# Reshaping a nanobody against CutA

Target, the divalent-cation tolerance protein CutA from Solirubrobacter: MTDSDLVEVTITAPDADWLTDLCRQLVDARLASSAHVIHPVTSIYRWKGDVHQAAEARAFLRSRLDLLDRLTAYVVERHPYDVPNVTAVPLIGGNSEYLTWVRTETADRESAR

Starting nanobody (VHH): QVQLQESGGGLVQAGGSLRLSCAASGSLSSFNATGWYRQAPGKEREQVAGIYRRGFTLYADSVKGRFTISRDNDTVYLQMNSLKPEDTAVYYCAASESPFVTVSDGSAYWGQGTQVTVSS

Modelled complex:
């Protein structure tokens, strides 16, 4: 059983260009190693008793579990929505060289020494 | 129940400008997002612009740099400059109260639409 220190984080947003720029900021800050942005995404949700549908963009990011709170705060502070979708699932395994790369690219270079 | 009423459409020559207005029967401050959509004959309705309570604005690629969305307490506006024949469509105002909501086809309230026709 793998006790994962890594997560996939997902974010939805109303605009693909905005979300791509946010992902660039997150990678530049080493809060994520990488991101995939897809659009259009059909969102189906319930609100005040009704089911609604909307078009959105969605990002999938790779990061460390111990960065999740910081990543979430960074996104929530900047996001157009009042209650944005910023959620995560653990990476339970995979290509070990890729997972090592994720750890390396999210390490604080000054504190890693 | 909130009602939305568009105005400001009409016929204009290519290169011209129009300003659309959308008045709400109540205050727009109750909506997390408001925006403009358009539908040309035989085409799917598309989002043109949106504005969120926190001030974020977004635009379709086809109108970036030419259209500007803005809002006061009672009205949302769409300033349309450098109009092209391809901008010809019925323009709809839409609004949503959901805190999770994008401005899109899933918006809860819609206006009746206003026609914009751009002649070449």
């Amino acid at each position: 059983m793998t006790d994962s220190d890594l997560v996939e984080v997902t974010i939805t947003a109303p605009d693909a260009d905005w979300l791509t720029d946010l992902c660039r900021q997150l990678v530049d800050a080493r809060l994520a190693s990488s991101a995939h942005v897809i659009h259009p995404v059909t969102s189906i949700y319930r609100w005040k008793g009704d089911v609604h549908q909307a078009a959105e963009a969605r990002a999938f990011l790779r990061s460390r579990l111990d960065l999740l709170d910081r990543l979430t705060a960074y996104v929530v502070e900047r996001h157009p929505y009042d209650v944005p979708n910023v959620t995560a699932v653990p990476l339970i395994g995979g290509n070990s060289e890729y997972l090592t790369w994720v750890r390396t690219e999210t390490a604080d270079r000054e504190s890693a020494r | 129940q909130v009602q939305l009423q568009e105005s400001g459409g009409g016929l204009v020559q290519a290169g011209g400008s129009l300003r659309l207005s959308c008045a709400a029967s109540g205050s727009l401050s109750s909506f997390n997002a408001t925006g403009w959509y358009r539908q040309a004959p035989g085409k799917e309705r598309e989002q043109v612009a949106g504005i969120y309570r926190r001030g974020f604005t977004l635009y379709a690629d086809s109108v970036k740099g030419r259209f500007t969305i803005s809002r006061d307490n009672d009205t949302v506006y769409l300033q349309m400059n450098s109009l092209k024949p391809e901008d010809t469509a019925v323009y709809y105002c839409a609004a949503s109260e959901s805190p999770f909501v994008t401005v899109s086809d899933g918006s809860a309230y819609w206006g009746q639409g206003t026609q914009v026709t751009v002649s070449s």

The site on CutA combines strand residues from Tyr45 to Glu56, a patch around Pro14 and Trp18, and the stretch from Val76 to Pro84. The nanobody meets it mainly through CDR2 and CDR3. Numbering is sequential along each chain, not an antibody scheme. All structures and binding changes here are computed predictions, not measurements.

## 1. Y52R, L58R and E97D

In CDR2, Tyr52 packs against the target's Pro14, Pro80 and Tyr81, and Leu58 against Pro14. In CDR3, Glu97 forms a salt bridge with the target's Lys48. The variant shows a predicted loss in affinity, so the starting design stays. No reliable pose emerges, but charged arginines may suit this proline-rich surface poorly.

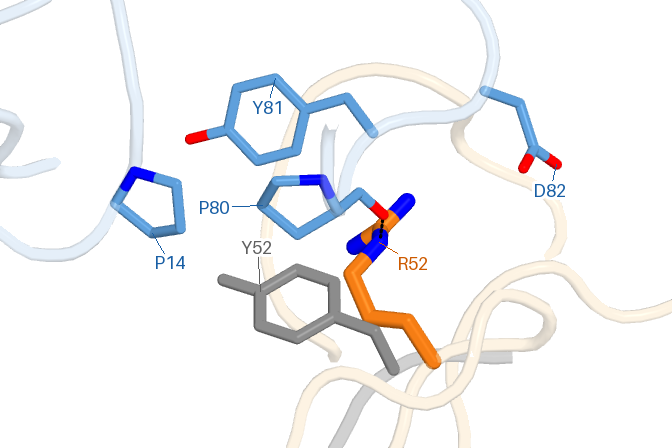
Y52R near the target's Pro14, Pro80 and Tyr81, with the old side chain gray, the new one orange and target residues blue. Here and below, any dashes link polar atoms that lie close in one sampled model; the description keeps to bonds found in a majority of the models.

## 2. E97D

Here only Glu97, the partner of the target's Lys48, is shortened. Versus the starting design, this variant is predicted to bind more strongly, and it becomes the best design so far. Asp97 keeps the salt bridge and adds a hydrogen bond to the target's Trp47, so the shorter reach probably places the carboxylate better. That also implicates one or both arginines in design 1.

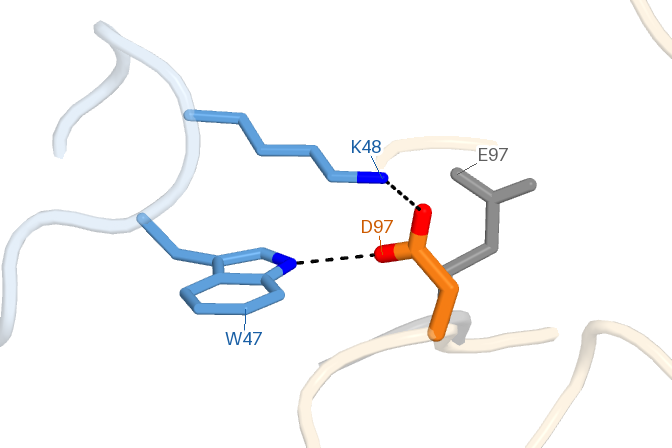
E97D with the target's Trp47 and Lys48.

## 3. Y52K, F100D and V101I

Tyr52 covers the target's Pro14, Pro80 and Tyr81. In CDR3, Phe100 lies against the target's Trp47 and Val83, and Val101 against Tyr45. The predicted advantage goes to the best design so far, by a wide margin. The variant has no dependable pose; replacing aromatic rings with charges on these largely nonpolar surfaces is a plausible cause.

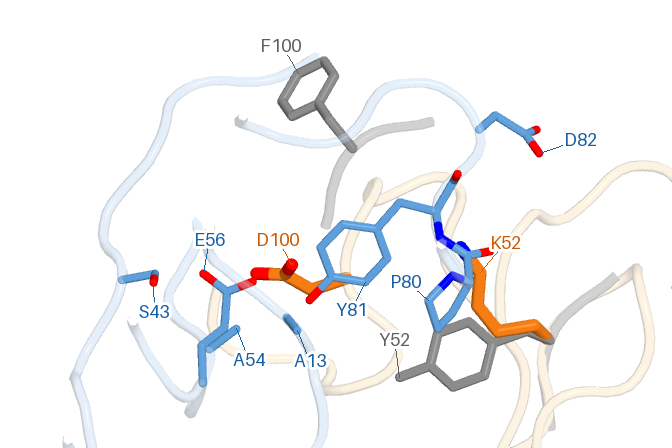
Y52K and F100D, laid onto the earlier design's pose, near the target's Glu56, Pro80, Tyr81 and Asp82.

## 4. N32R and R53H

Asn32 in CDR1 grazes the target's Asp82, while Arg53 in CDR2 forms a salt bridge with it. Predicted affinity is about unchanged, and neither change is kept. Arg32 takes over the salt bridge and His53 hydrogen-bonds to Asp82, so the positive charge seems simply to have moved.

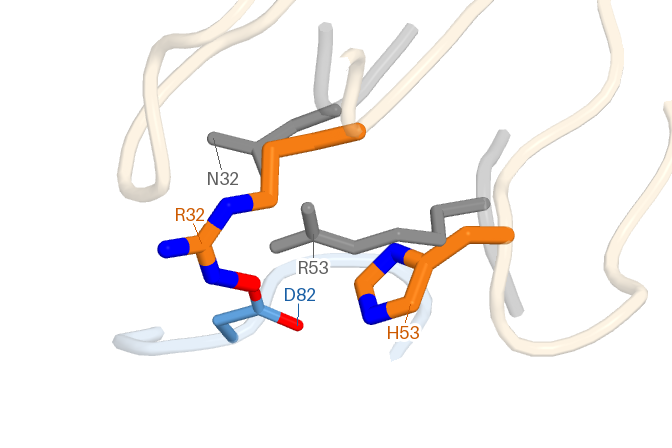
N32R and R53H around the target's Asp82.

## 5. F100M and V101I

Phe100 contacts the target's Trp47 and Val83, and Val101 its Tyr45. This variant is predicted to bind about as well as the best design so far, which stays. Met100 and Ile101 preserve those contacts, and Ile101 also reaches the target's Glu56. Hydrophobic replacements seem acceptable here, making V101I an unlikely culprit in design 3.

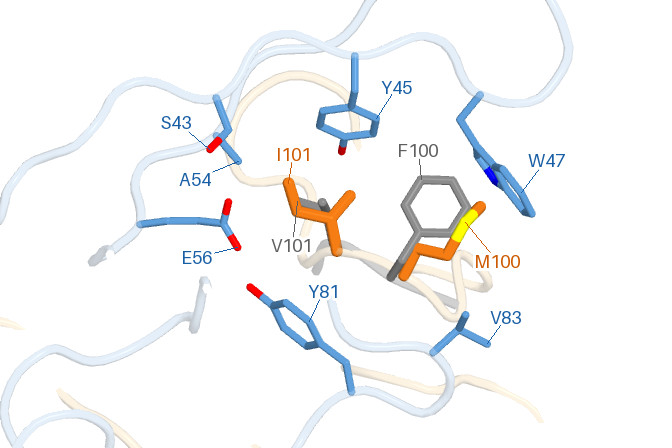
F100M and V101I with the target's Tyr45, Trp47, Glu56 and Val83.

## 6. F56L, D97P and V101L

Phe56 in CDR2 rests on the target's Asp15, Trp18 and Pro80; Asp97 engages its Trp47 and Lys48, and Val101 its Tyr45. The best design so far holds a large predicted advantage, and the variant finds no convincing pose. Proline cannot reproduce the aspartate's polar interactions, and leucine offers less surface than phenylalanine, but the effects cannot be separated.

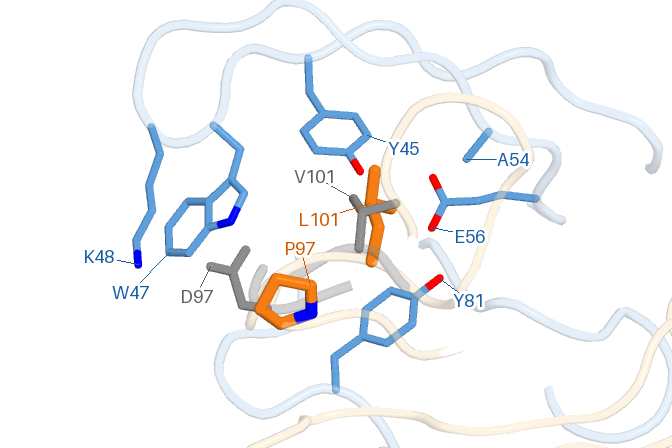
D97P and V101L near the target's Tyr45, Trp47 and Lys48.

## 7. S98A, S104N and S107G

Within CDR3, Ser98 packs against the target's Trp47, Ser104 lightly brushes its Tyr45 and His52 to Ala54, and Ser107 skims His52. The variant shows a predicted gain in affinity, and all three changes carry forward.

Ala98 stays on Trp47, Asn104 hydrogen-bonds to Tyr45 and packs on Ala54, and the Gly107 backbone bonds to His52. The binder's Thr102 gains a backbone hydrogen bond to the target's Tyr81, while Phe100 leaves Val83. The loop appears to resettle, with no single change clearly responsible.

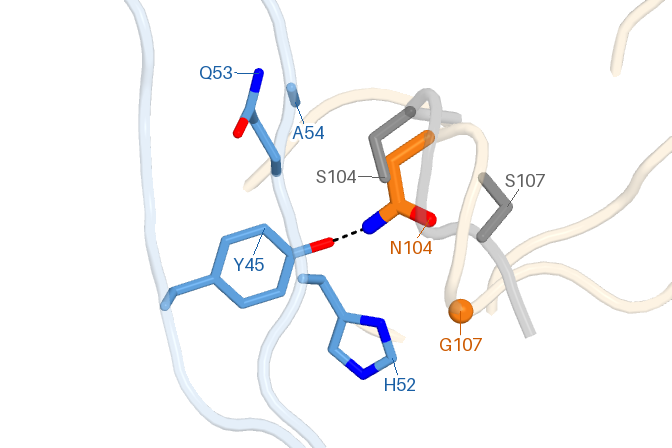
S104N and S107G beside the target's Tyr45, His52, Gln53 and Ala54.

## 8. R54P and D97K

Arg54 in CDR2 hydrogen-bonds to the target's backbone at Val76 and His79, and Asp97 pairs with its Trp47 and Lys48. This variant is predicted to be much the weaker binder and is dropped. Its pose is uncertain, but either change could hurt: proline cannot donate those hydrogen bonds, and Lys97 would face another positive charge.

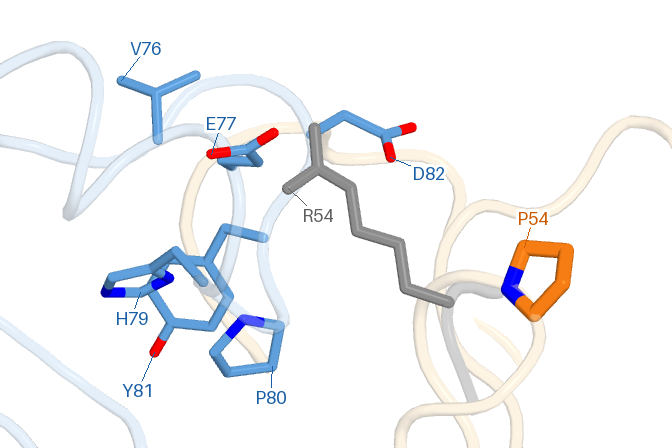
R54P near the target's Val76, Glu77, His79 and Tyr81.

## 9. A98Y and G107Y

Ala98 touches the target's Trp47, and the Gly107 backbone bonds to its His52. Predicted binding favors the best design so far, which stays. Tyr98 spans the target's Tyr45 and Trp47, but Tyr107 finds no lasting partner. Despite some added packing elsewhere, Phe100 shifts from Tyr45 to Val83 and Thr102 loses its bond to Tyr81. The extra bulk may displace the loop.

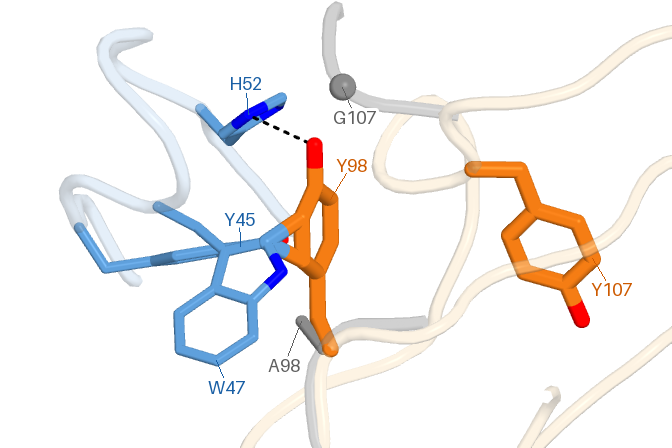
A98Y and G107Y with the target's Tyr45, Trp47 and His52.

## 10. L28I, P99A and G107S

Leu28 in CDR1 has no steady target contact. Pro99 packs against the target's Trp47 and Val83 and pairs backbone to backbone with its Asp82 and Val83, while Gly107 bonds to His52. The variant shows a large predicted loss in affinity and is set aside.

The contacts do not explain this. Ala99 retains proline's interactions, Ile28 stays clear of the target, and Ser107 touches His52 and bonds to Tyr45. Losing proline's rigidity is one possibility.

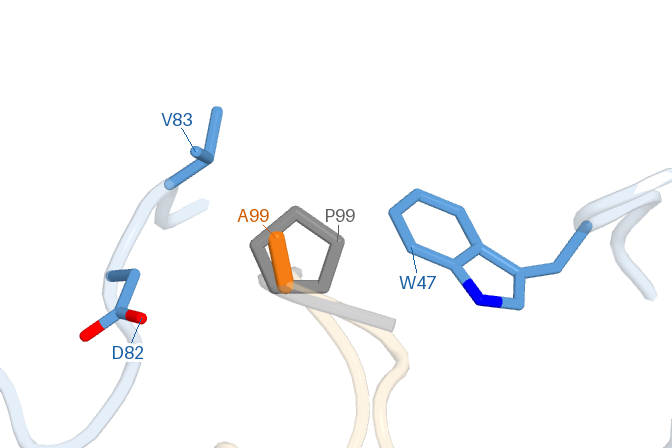
P99A against the target's Trp47, Asp82 and Val83.

## 11. N32H and T102P

Asn32 only grazes the target's Asp82, and Thr102 makes a backbone hydrogen bond to its Tyr81. This variant is predicted to be the stronger binder and becomes the best design so far. His32 packs against Tyr81 and Asp82 and hydrogen-bonds to the latter. Pro102 gives up the backbone bond but nestles against the target's Ala54, Glu56 and Tyr81. Better packing from either ring, or a stiffer CDR3, could account for the gain.

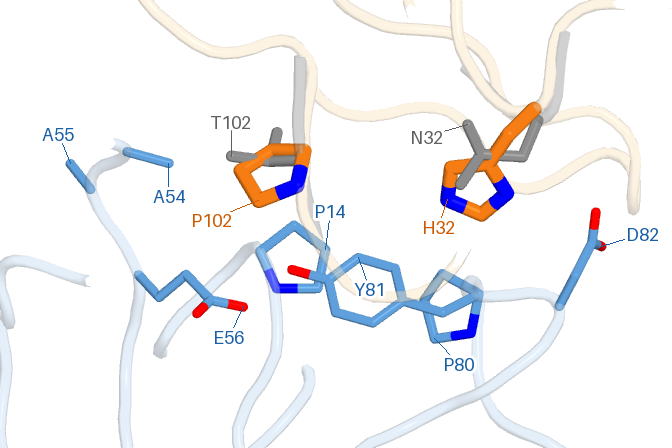
N32H and T102P among the target's Ala54, Glu56, Tyr81 and Asp82.

## 12. Y52S, R54Y and L58T

Tyr52 now contacts the target's Pro14 and Tyr81, Leu58 its Pro14, and Arg54 its backbone at Val76, Glu77, His79 and Tyr81. The predicted advantage lies heavily with the best design so far. No credible pose emerges. The smaller side chains probably uncover Pro14, and tyrosine is unlikely to match arginine's spread of hydrogen bonds.

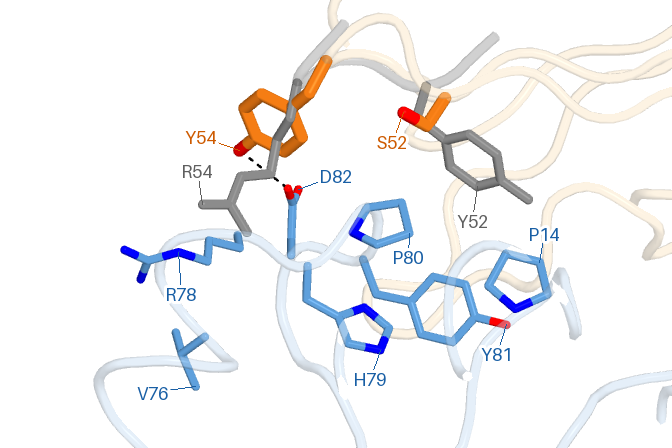
Y52S and R54Y near the target's Pro14, Val76, His79 and Tyr81.

## 13. G106D

Gly106 in CDR3 sits in marginal contact with the target's His52. The variant shows essentially no change in predicted affinity and is not kept. Asp106 packs against the target's His52 and Gln53 and bonds to the Gln53 backbone. However, the binder's His32 and Asn104 lose their hydrogen bonds to Asp82 and Tyr45, perhaps cancelling the benefit.

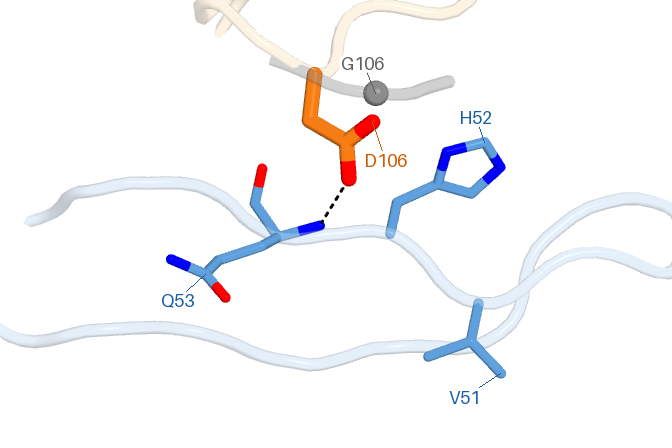
G106D beside the target's Val51, His52 and Gln53.

## 14. L58K and G106D

Leu58 rests on the target's Pro14, and Gly106 skims its His52. This variant is predicted to be about as good a binder as the best design so far, which stays. Lys58 bonds to the Pro14 backbone and forms a salt bridge with the target's Asp15, while Asp106 again engages His52 and Gln53. The binder's His32 lets go of Asp82, so this may be another even trade.

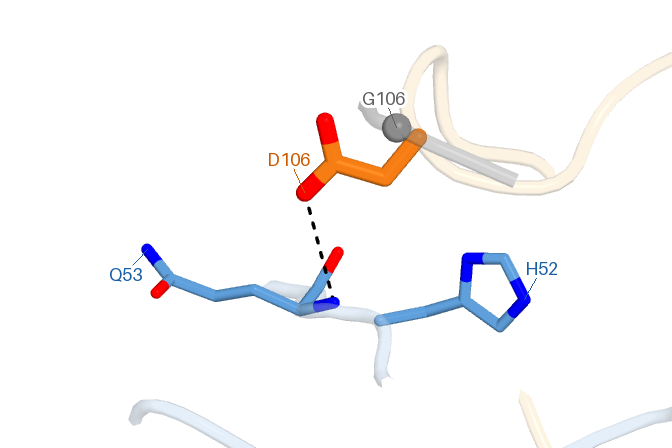
G106D with the target's His52 and Gln53.

## 15. N104S

Asn104 hydrogen-bonds to the target's Tyr45 and packs against its Ala54. Restoring serine gives a predicted tie, and asparagine stays. Ser104 makes the same contacts, suggesting that either small polar residue serves here. Elsewhere, the binder's Arg54 gains contact with the target's Asp82 as His32 loses its hydrogen bond there.

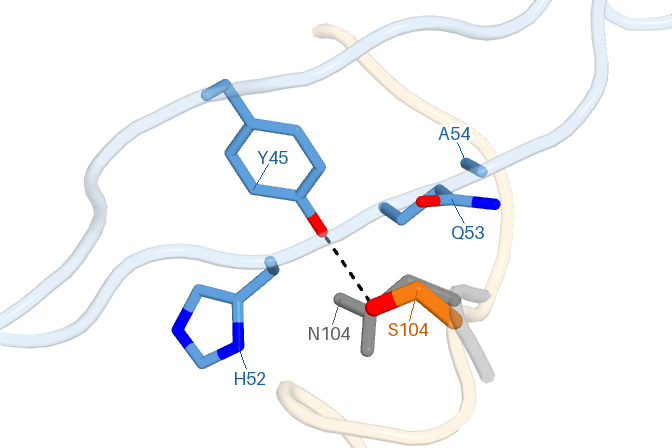
N104S with the target's Tyr45 and Ala54.

## 16. L58K and G107N

Leu58 contacts the target's Pro14, and Gly107 now only brushes its His52. Predicted affinity hardly moves, so neither change is adopted. Lys58 bonds to the Pro14 backbone, this time without the salt bridge. Asn107 bonds to the target's Tyr45, while Asn104 slips off Ala54. These positions seem to tolerate polar side chains without profiting from them.

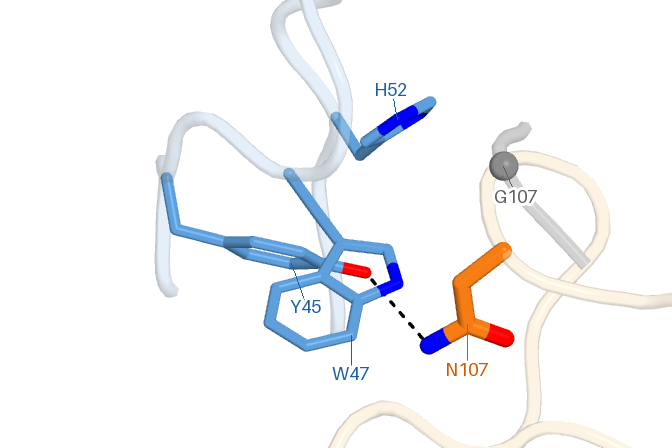
G107N near the target's Tyr45, Trp47 and His52.

## 17. V103L and G106D

Val103 in CDR3 makes no consistent target contact, and Gly106 lies lightly against the target's His52. This variant is predicted to bind more strongly than the best design so far, and both changes are kept.

Asp106 packs against His52, bonds to it through its own backbone, and bonds to the target's Gln53 backbone. Leu58 gains contact with the target's Asp15, while His32 loses its hydrogen bond to Asp82. Since G106D alone made little difference, Leu103 probably matters, perhaps by shaping the loop, although it too stays off the target.

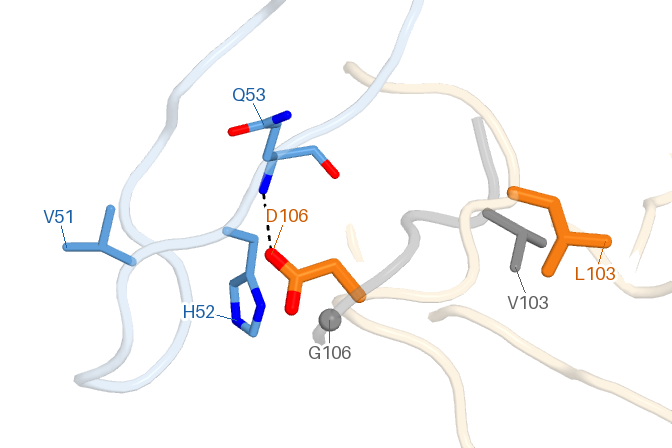
V103L and G106D with the target's Val51, His52 and Gln53.

## What CutA wants from a binder

Design 17 is the best overall, with a confidently modelled interface and far stronger predicted binding than the start. It carries N32H, E97D, S98A, T102P, V103L, S104N, G106D and S107G.

Final nanobody: QVQLQESGGGLVQAGGSLRLSCAASGSLSSFHATGWYRQAPGKEREQVAGIYRRGFTLYADSVKGRFTISRDNDTVYLQMNSLKPEDTAVYYCAASDAPFVPLNDDGAYWGQGTQVTVSS

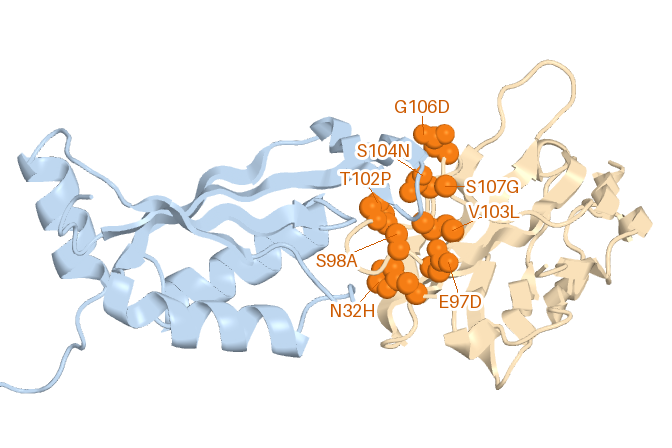
The final complex, with the target pale blue, the binder pale orange and side chains that differ from the start as orange spheres.

In CDR2, the predictions favor aromatic Tyr52 and Phe56 over the target's patch of Pro14, Trp18, Pro80 and Tyr81, with Arg54 donating hydrogen bonds to the target's backbone. The target's Asp82 suits a nearby positive charge, supplied by Arg53 with His32 alongside. Position 58 accepts leucine or lysine.

In CDR3, the clearest preference is for aspartate at 97, facing the target's Trp47 and Lys48. The favored loop continues with a small residue at 98, Pro99, and hydrophobic side chains at 100 and 101 against the target's Tyr45 and Trp47. It then has Pro102, a small polar residue at 104, and Leu103 paired with Asp106.

The predictions argue against charged or small residues at 52, a charge at 100, bulky rings at 98 and 107 together, and giving up Arg54, Asp97 or Pro99. Each warning comes from changes made in combination, so the individual blame remains uncertain.